Side-chain preferences of a minibinder against a family I36 peptidase inhibitor

A tryptophan in a surface loop marks this site on a peptidase inhibitor family I36 protein from Micromonosporaceae. Other aromatic residues surround it, and a patch of charged residues lies farther along. The binder is a 94-residue minibinder. All structures here are modelled, so every effect on binding is a prediction and not a measurement.

Target sequence: MALFLLGVMLPAPALAGPPTSLKVRQYLAAHPGGTVLNHNEISYQGGEVVVTLDAPVGTYGMADCPSGWFCFYEWPNYGYPRGKLSSCGWQNLSTWSWQFRVESAHYNLGSGHVGFYYHDQELFRVNPSKRVLADAGQWRNWANRVYRSCP

Starting binder sequence: MRRRRRRRDDQERLWELFEVVFELVRLFRGNETQTPEEFVDQHLNKFVPNFDFDPEDIEELRELSEQRLQVEEEKRERRREERREFRRERRRER

Predicted complex (target, then binder):
């Protein structure tokens, strides 16, 4: 009995999306689940987390989190990539591929705090009284979770 | 609500556990006769004796340790790639 296979063309892989730099494409391939916003930024969780790949000219080595945000950085001294977070409560950093990557932070809100955690143990925190952490020191690359209080 | 005070010995042993599990995962890399689970289970009590841990907690710590090791390797590779790009740029300027 001869079985006729229907000639179904598989869809071509989708490469659709906004024009993107090589750096953004490489980052998204390594850290899937994001949506490209522009040549330098990728959104995760519907915009609740935004990753910025390169620092603006003139802000090198400066804590540059926008007002109203909490930011975390991959390298000491606010070295990019930078993530910024708008969500409250517990966040598993692996949801946007940031587990164990944070080495500096900037808390640019008027109230609340963010604590950084390994498993269930708080490592360090930032808040309006301690807005910047230029170097997580011994806690570099230890955090897999954060808790952000939102008053 | 009263915050539960953790004794110093409990905290020190918890951090010791975290470090020992990480080191065992790191050492496992050359082991070809056991699973990571078997290796950690076999050796954990040698280094953190008399610690009554929930097996699910140990498994979670092992998984976190594997992820940390992977991220360490990825960050190390990115630094190497950045150095290679810097060297290529310098060659073009000559």
């Amino acid at each position: 009995m001869a079985l006729f296979l229907l000639g179904v063309m598989l869809p071509a892989p989708a490469l659709a999306g906004p024009p993107t730099s090589l750096k953004v494409r490489q980052y998204l391939a390594a850290h899937p689940g994001g949506t490209v916003l522009n040549h330098n930024e990728i959104s995760y969780q519907g915009g609740e987390v935004v990753v910025t790949l390169d620092a603006p000219v003139g802000t090198y080595g400066m804590a540059d989190c926008p007002s109203g945000w909490f930011c975390f950085y991959e390298w000491p001294n606010y070295g990019y990539p930078r993530g910024k977070l708008s969500s409250c409560g517990w966040q598993n950093l692996s949801t946007w591929s940031w587990q164990f990557r944070v080495e500096s932070a900037h808390y640019n809100l008027g109230s609340g705090h963010v604590g950084f955690y390994y498993h269930d143990q708080e490592l360090f925190r930032v808040n309006p009284s301690k807005r910047v952490l230029a170097d997580a020191g011994q806690w570099r690359n230890w955090a897999n979770r954060v808790y952000r209080s939102c008053p | 609500m009263r915050r539960r005070r953790r004794r110093r010995d409990d905290q020190e042993r918890l951090w010791e556990l975290f470090e020992v599990v990480f080191e065992l995962v790191r050492l496992f890399r050359g082991n070809e006769t056991q699973t990571p689970e078997e290796f950690v289970d076999q050796h954990l009590n040698k280094f953190v004796p008399n610690f009554d841990f929930d097996p699910e907690d140990i498994e979670e710590l092992r998984e976190l340790s594997e992820q940390r090791l992977q991220v360490e390797e990825e960050k190390r590779e990115r630094r190497r790639e950045e150095r290679r790009e810097f060297r290529r740029e310098r060659r073009r300027e000559r």

The tryptophan is target W142. From the binder's first helix, W15 and F18 lie against it and against target Y118 and Q121. From the third helix, L64, Q67, R68 and V71 cover target F100, while K75 forms a salt bridge with target E103. Each mutant carries substitutions in the binder and is compared with the reference, the best design so far.

The first mutant, L to F at position 17, ranks far better than the start and becomes the reference. Neither side chain touches the target steadily, but the binder shifts: its F18 gains target W139, V21 meets W142 and F22 meets Q138, while its W15 and E19 leave W142. The larger ring may act indirectly, by altering how the first helix sits.

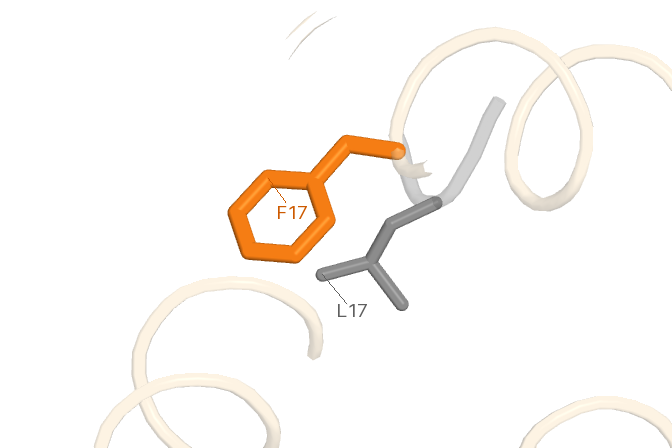
L to F at position 17, with the old side chain gray and the new one orange; target residues, where close-ups include them, are blue. These views use one predicted model apiece and draw its polar contacts as dashes; some don't hold up in repeat predictions, and the text doesn't count them.

Combining W to Q at position 15, V to W at 21 and K to Y at 75 is predicted to be very damaging. No reliable pose emerges, so only the old contacts offer clues. Binder K75 pairs with target E74 and E103, salt bridges that a neutral tyrosine cannot form, although any of the substitutions could contribute.

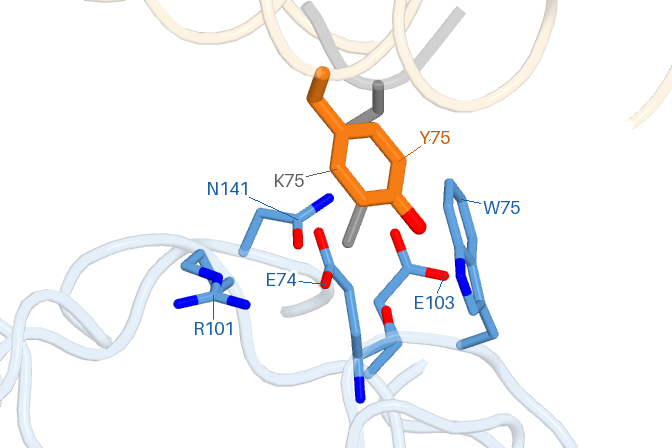
K to Y at position 75, with target E74, W75, R101 and E103.

With W to Q at position 15, R to Y at 68 and R to H at 79, the design ranks far worse, and its placement is uncertain. The original residues rest on target W139, W142 and W75 respectively, so the mutant may loosen both helices at once.

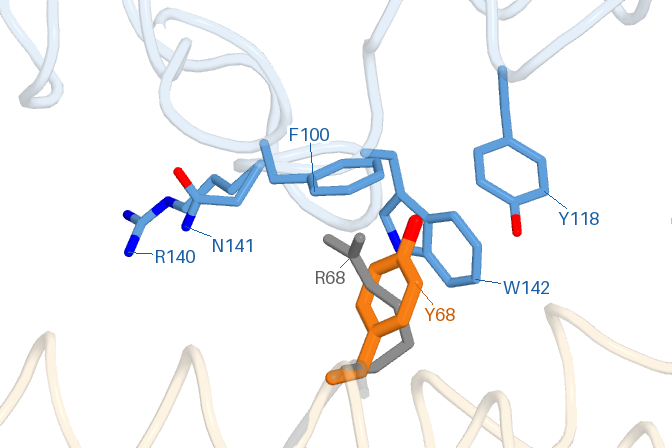
R to Y at position 68, with target F100, N141 and W142.

Together, F to Y at position 18, V to I at 71 and K to H at 75 are predicted to impair binding severely. Again the binder has no dependable position. Tyrosine adds a hydroxyl where F18 sits among target aromatics, and histidine is probably too short and too weakly charged to replace the lysine's salt bridges.

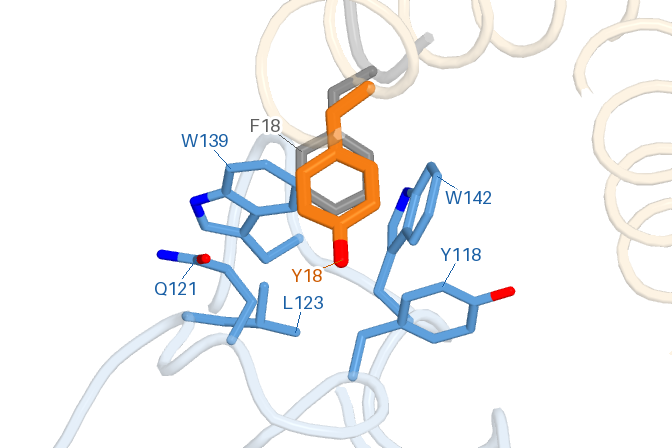
F to Y at position 18, with target Y118, Q121, W139 and W142.

The single substitution R to Y at position 91 ranks far worse. Neither residue has a stable target contact, yet the binder moves and its F18, V21 and F22 lose the packing gained with F17. The contacts do not explain why it moves.

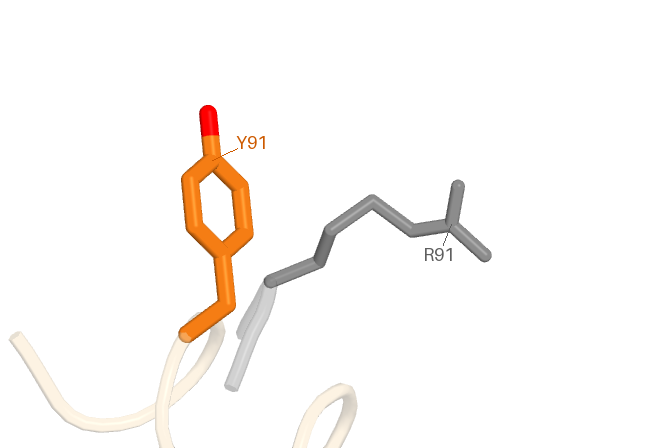
R to Y at binder position 91.

A mutant with Q to A at position 11, E to D at 63 and R to Y at 91 is predicted to be strongly damaging. Alanine drops a hydrogen bond to target Q121, and binder V21 and F22 leave target W142 and Q138. Since Y91 is damaging alone, the value of that hydrogen bond remains unclear.

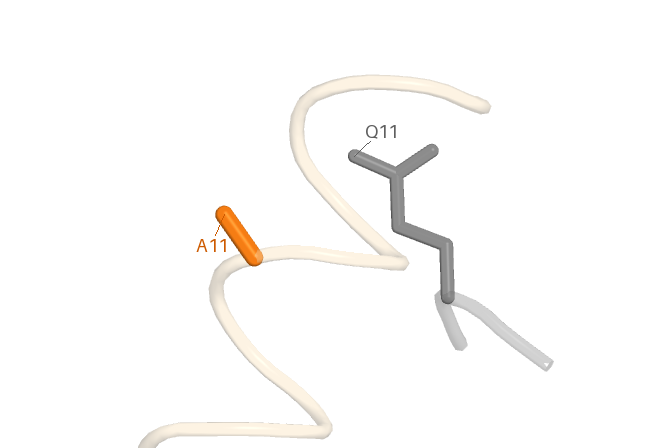
Q to A at binder position 11.

Changing F to L at position 18, F to W at 22 and V to I at 71 gives a design that ranks much worse. Leucine keeps target Y118 and W142 but loses Q121 and W139. Binder W22 holds none of the phenylalanine's contacts, while I71 stays on target F100. Thinner packing along the first helix is a plausible cause.

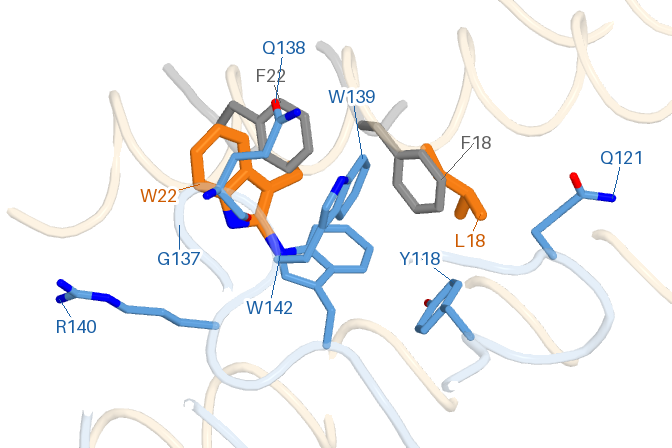
F to L at position 18 and F to W at 22, with target Y118, Q138, W139 and W142.

The set of W to Q at position 15, F to R at 22 and E to P at 59 is predicted to impair binding greatly. Glutamine gives up target Q121 and W139 and only grazes Q138, and arginine finds no lasting partner as the binder shifts. Beyond the lost rings, proline may distort the third helix.

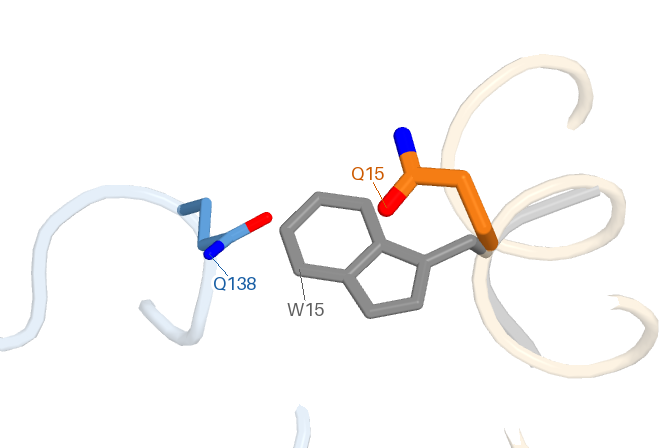
W to Q at position 15, with target Q138.

The mutant carrying W to M at position 15, F to M at 18 and E to A at 82 ranks worse. M15 keeps target Q121 but loses W139, M18 keeps target W139 and W142 but loses Y118 and Q121, and alanine removes a hydrogen bond to target W75. Flexible methionines may replace the rings only in part.

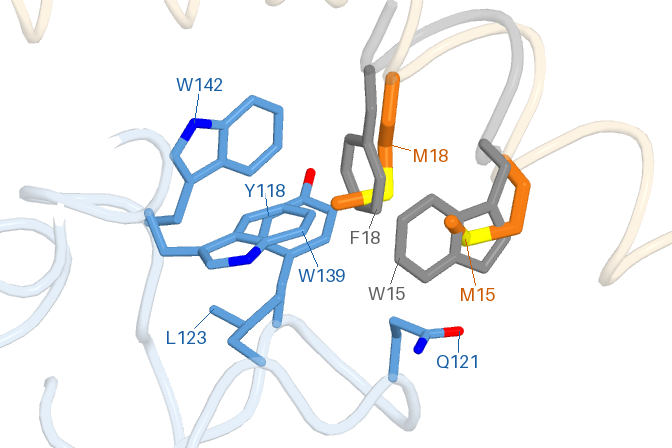
F to M at position 18 and W to M at 15, with target Y118, Q121, W139 and W142.

Introducing V to K at position 21, F to W at 22 and R to D at 78 is predicted to be highly damaging, and leaves the pose unresolved. Binder V21 and R78 lie against target W142 and W75, surfaces that may poorly accommodate a new positive charge and a short carboxylate, respectively.

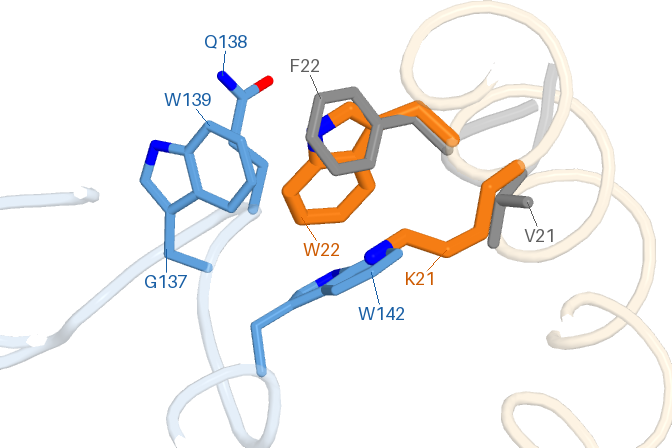
F to W at position 22 and V to K at 21, with target Q138, W139 and W142.

Introducing F to H at position 18, L to V at 64 and R to V at 78 is predicted to be advantageous, and all three join F17 in the reference. Histidine leaves target Y118 and Q121 but stays against W139 and W142, adding a hydrogen bond to the Q138 backbone that phenylalanine cannot make. V64 reaches target F100 and Y118 as well as W142, and V78 retains target W75. In the shifted pose, binder L14 gains target W139 and W142, and binder E60 hydrogen-bonds to target Y118. No single substitution can be credited.

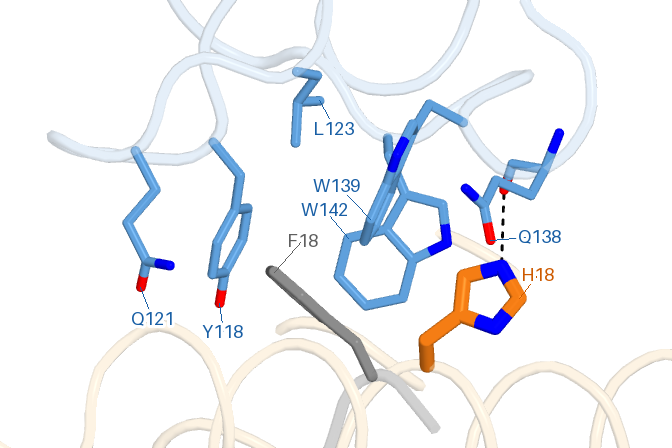
F to H at position 18, with target Y118, Q138, W139 and W142.

Against this reference, L to E at position 14 ranks far worse. Leucine nestles among target Y118, Q121, W139 and W142, whereas glutamate ends up near target D120 and the shift breaks the hydrogen bond from binder H18. Lost hydrophobic packing and repulsion between the acids probably both contribute.

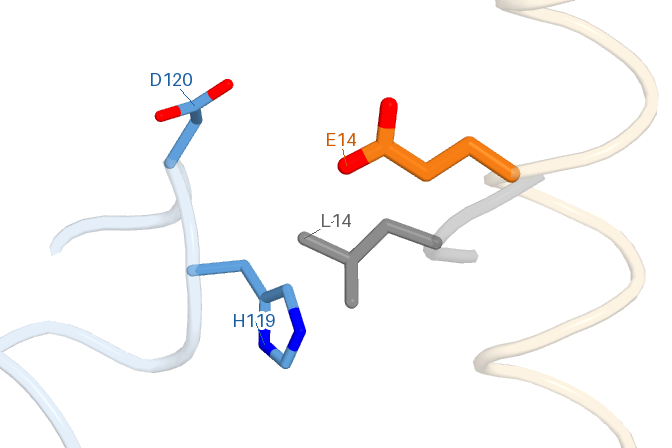
L to E at position 14, with target H119 and D120.

The combination of R to P at position 7, E to K at 77 and R to P at 90 is predicted to be tolerated, ranking about level, and is not carried forward. None of these positions engages the target steadily before or after. The prolines may do little harm because they lie near the chain ends.

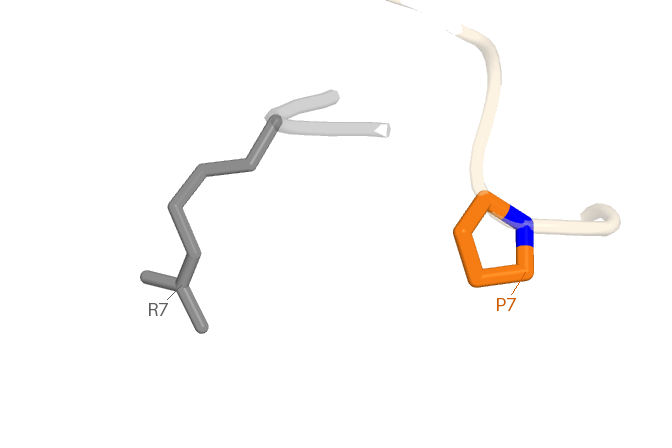
R to P at binder position 7.

With W to Q at position 15, R to K at 26 and E to A at 77, the mutant ranks far worse. Glutamine still touches target W139 but loses Q138, suggesting that the broad indole matters. Positions 26 and 77 make no steady target contact, but indirect effects are possible: binder E74 loses target R101, and binder V78 loses target W75.

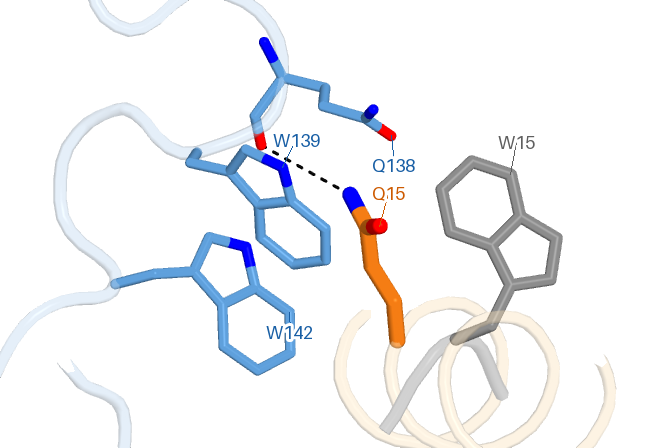
W to Q at position 15, with target Q138, W139 and W142.

On its own, E to V at position 74 ranks about the same, and the reference stands. The binder's salt bridge to target R101 disappears, but binder K75 gains one with the target's own E74, which may compensate.

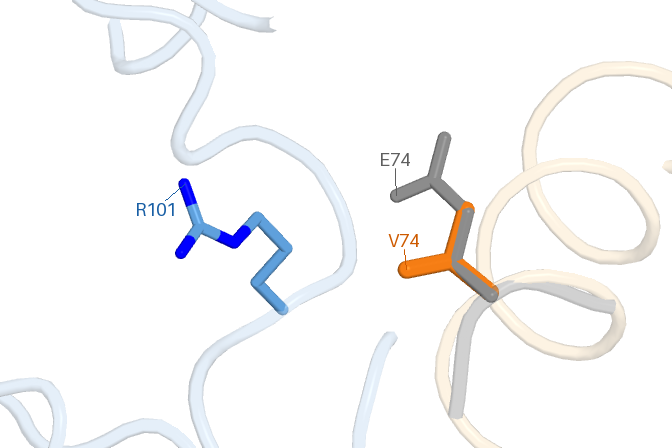
E to V at binder position 74, with target R101.

Next door, K to L at position 75 is predicted to impair binding sharply. Leucine still lies against target E74 and W75, but loses the salt bridge to E103 and the hydrogen bonds to the E74 and R101 backbone. Binder V78 also slips off target W75. This spot appears to need the lysine's ammonium group as well as its hydrocarbon stem.

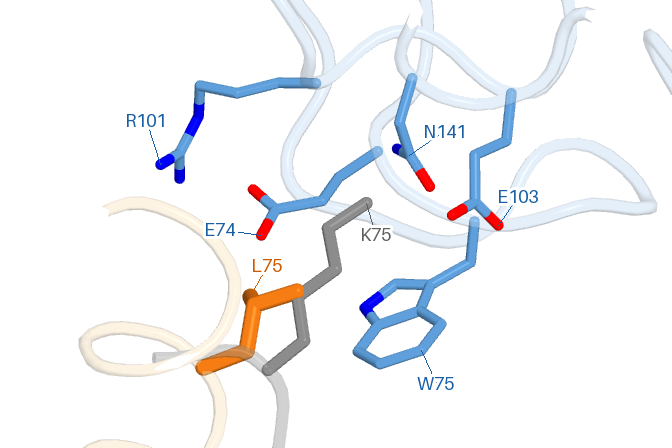
K to L at position 75, with target E74, W75, R101 and E103.

The substitution I to L at position 58 ranks far worse. Neither isomer holds a target contact, yet the pose changes: binder L14 leaves target Q121, W139 and W142, and binder W15 moves onto target Y118, Q121 and L123. Altered packing within the binder could be responsible, though the contacts do not establish this.

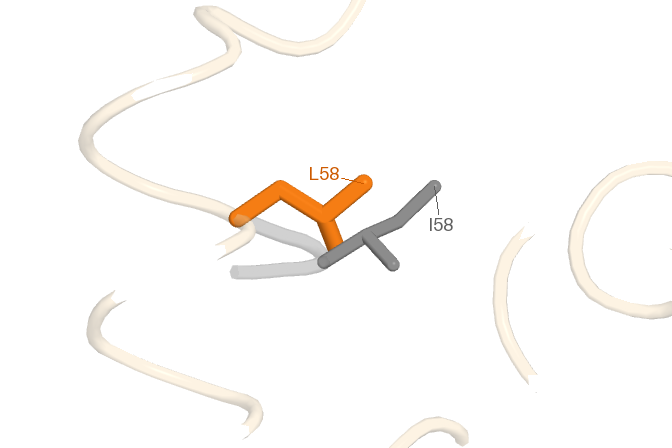
I to L at binder position 58.

The best design overall carries L to F at position 17, F to H at 18, L to V at 64 and R to V at 78. It ranks far better than the start, and its interface is modelled with confidence.

Final binder sequence: MRRRRRRRDDQERLWEFHEVVFELVRLFRGNETQTPEEFVDQHLNKFVPNFDFDPEDIEELREVSEQRLQVEEEKREVRREERREFRRERRRER

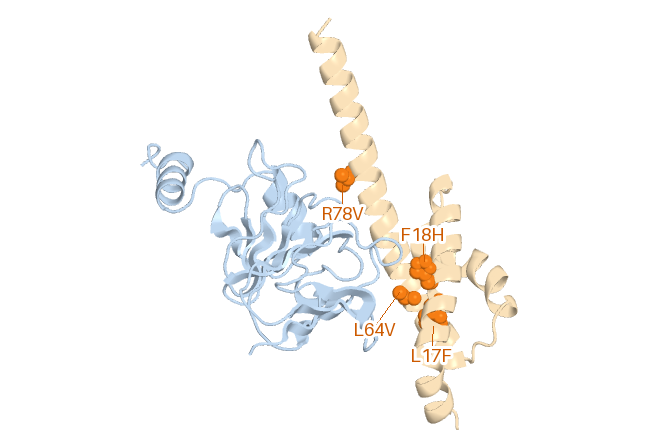
The final complex, with the target pale blue, the binder pale orange and the side chains that differ from the start as orange spheres.

The predictions favor a binder that covers the target's aromatic cluster of Y118, W139 and W142 with a hydrophobic leucine at position 14, supported by tryptophan at 15, histidine at 18 for both packing and a backbone hydrogen bond, and valine at 21. On the third helix they favor compact nonpolar residues at 64 and 71 over target F100 and at 78 against target W75, with a long, positively charged lysine at 75 reaching target E103 and nearby backbone. Of these preferences, only those at 14 and 75 rest on single substitutions. The binder's salt bridge from position 74 appears dispensable.

The predictions disfavor an acid at 14, a neutral residue at 75 and, on the evidence of combined substitutions, loss of the tryptophan at 15. They also favor keeping binder F17, I58 and R91, which make no steady contact with the target yet appear to influence how the helices meet it.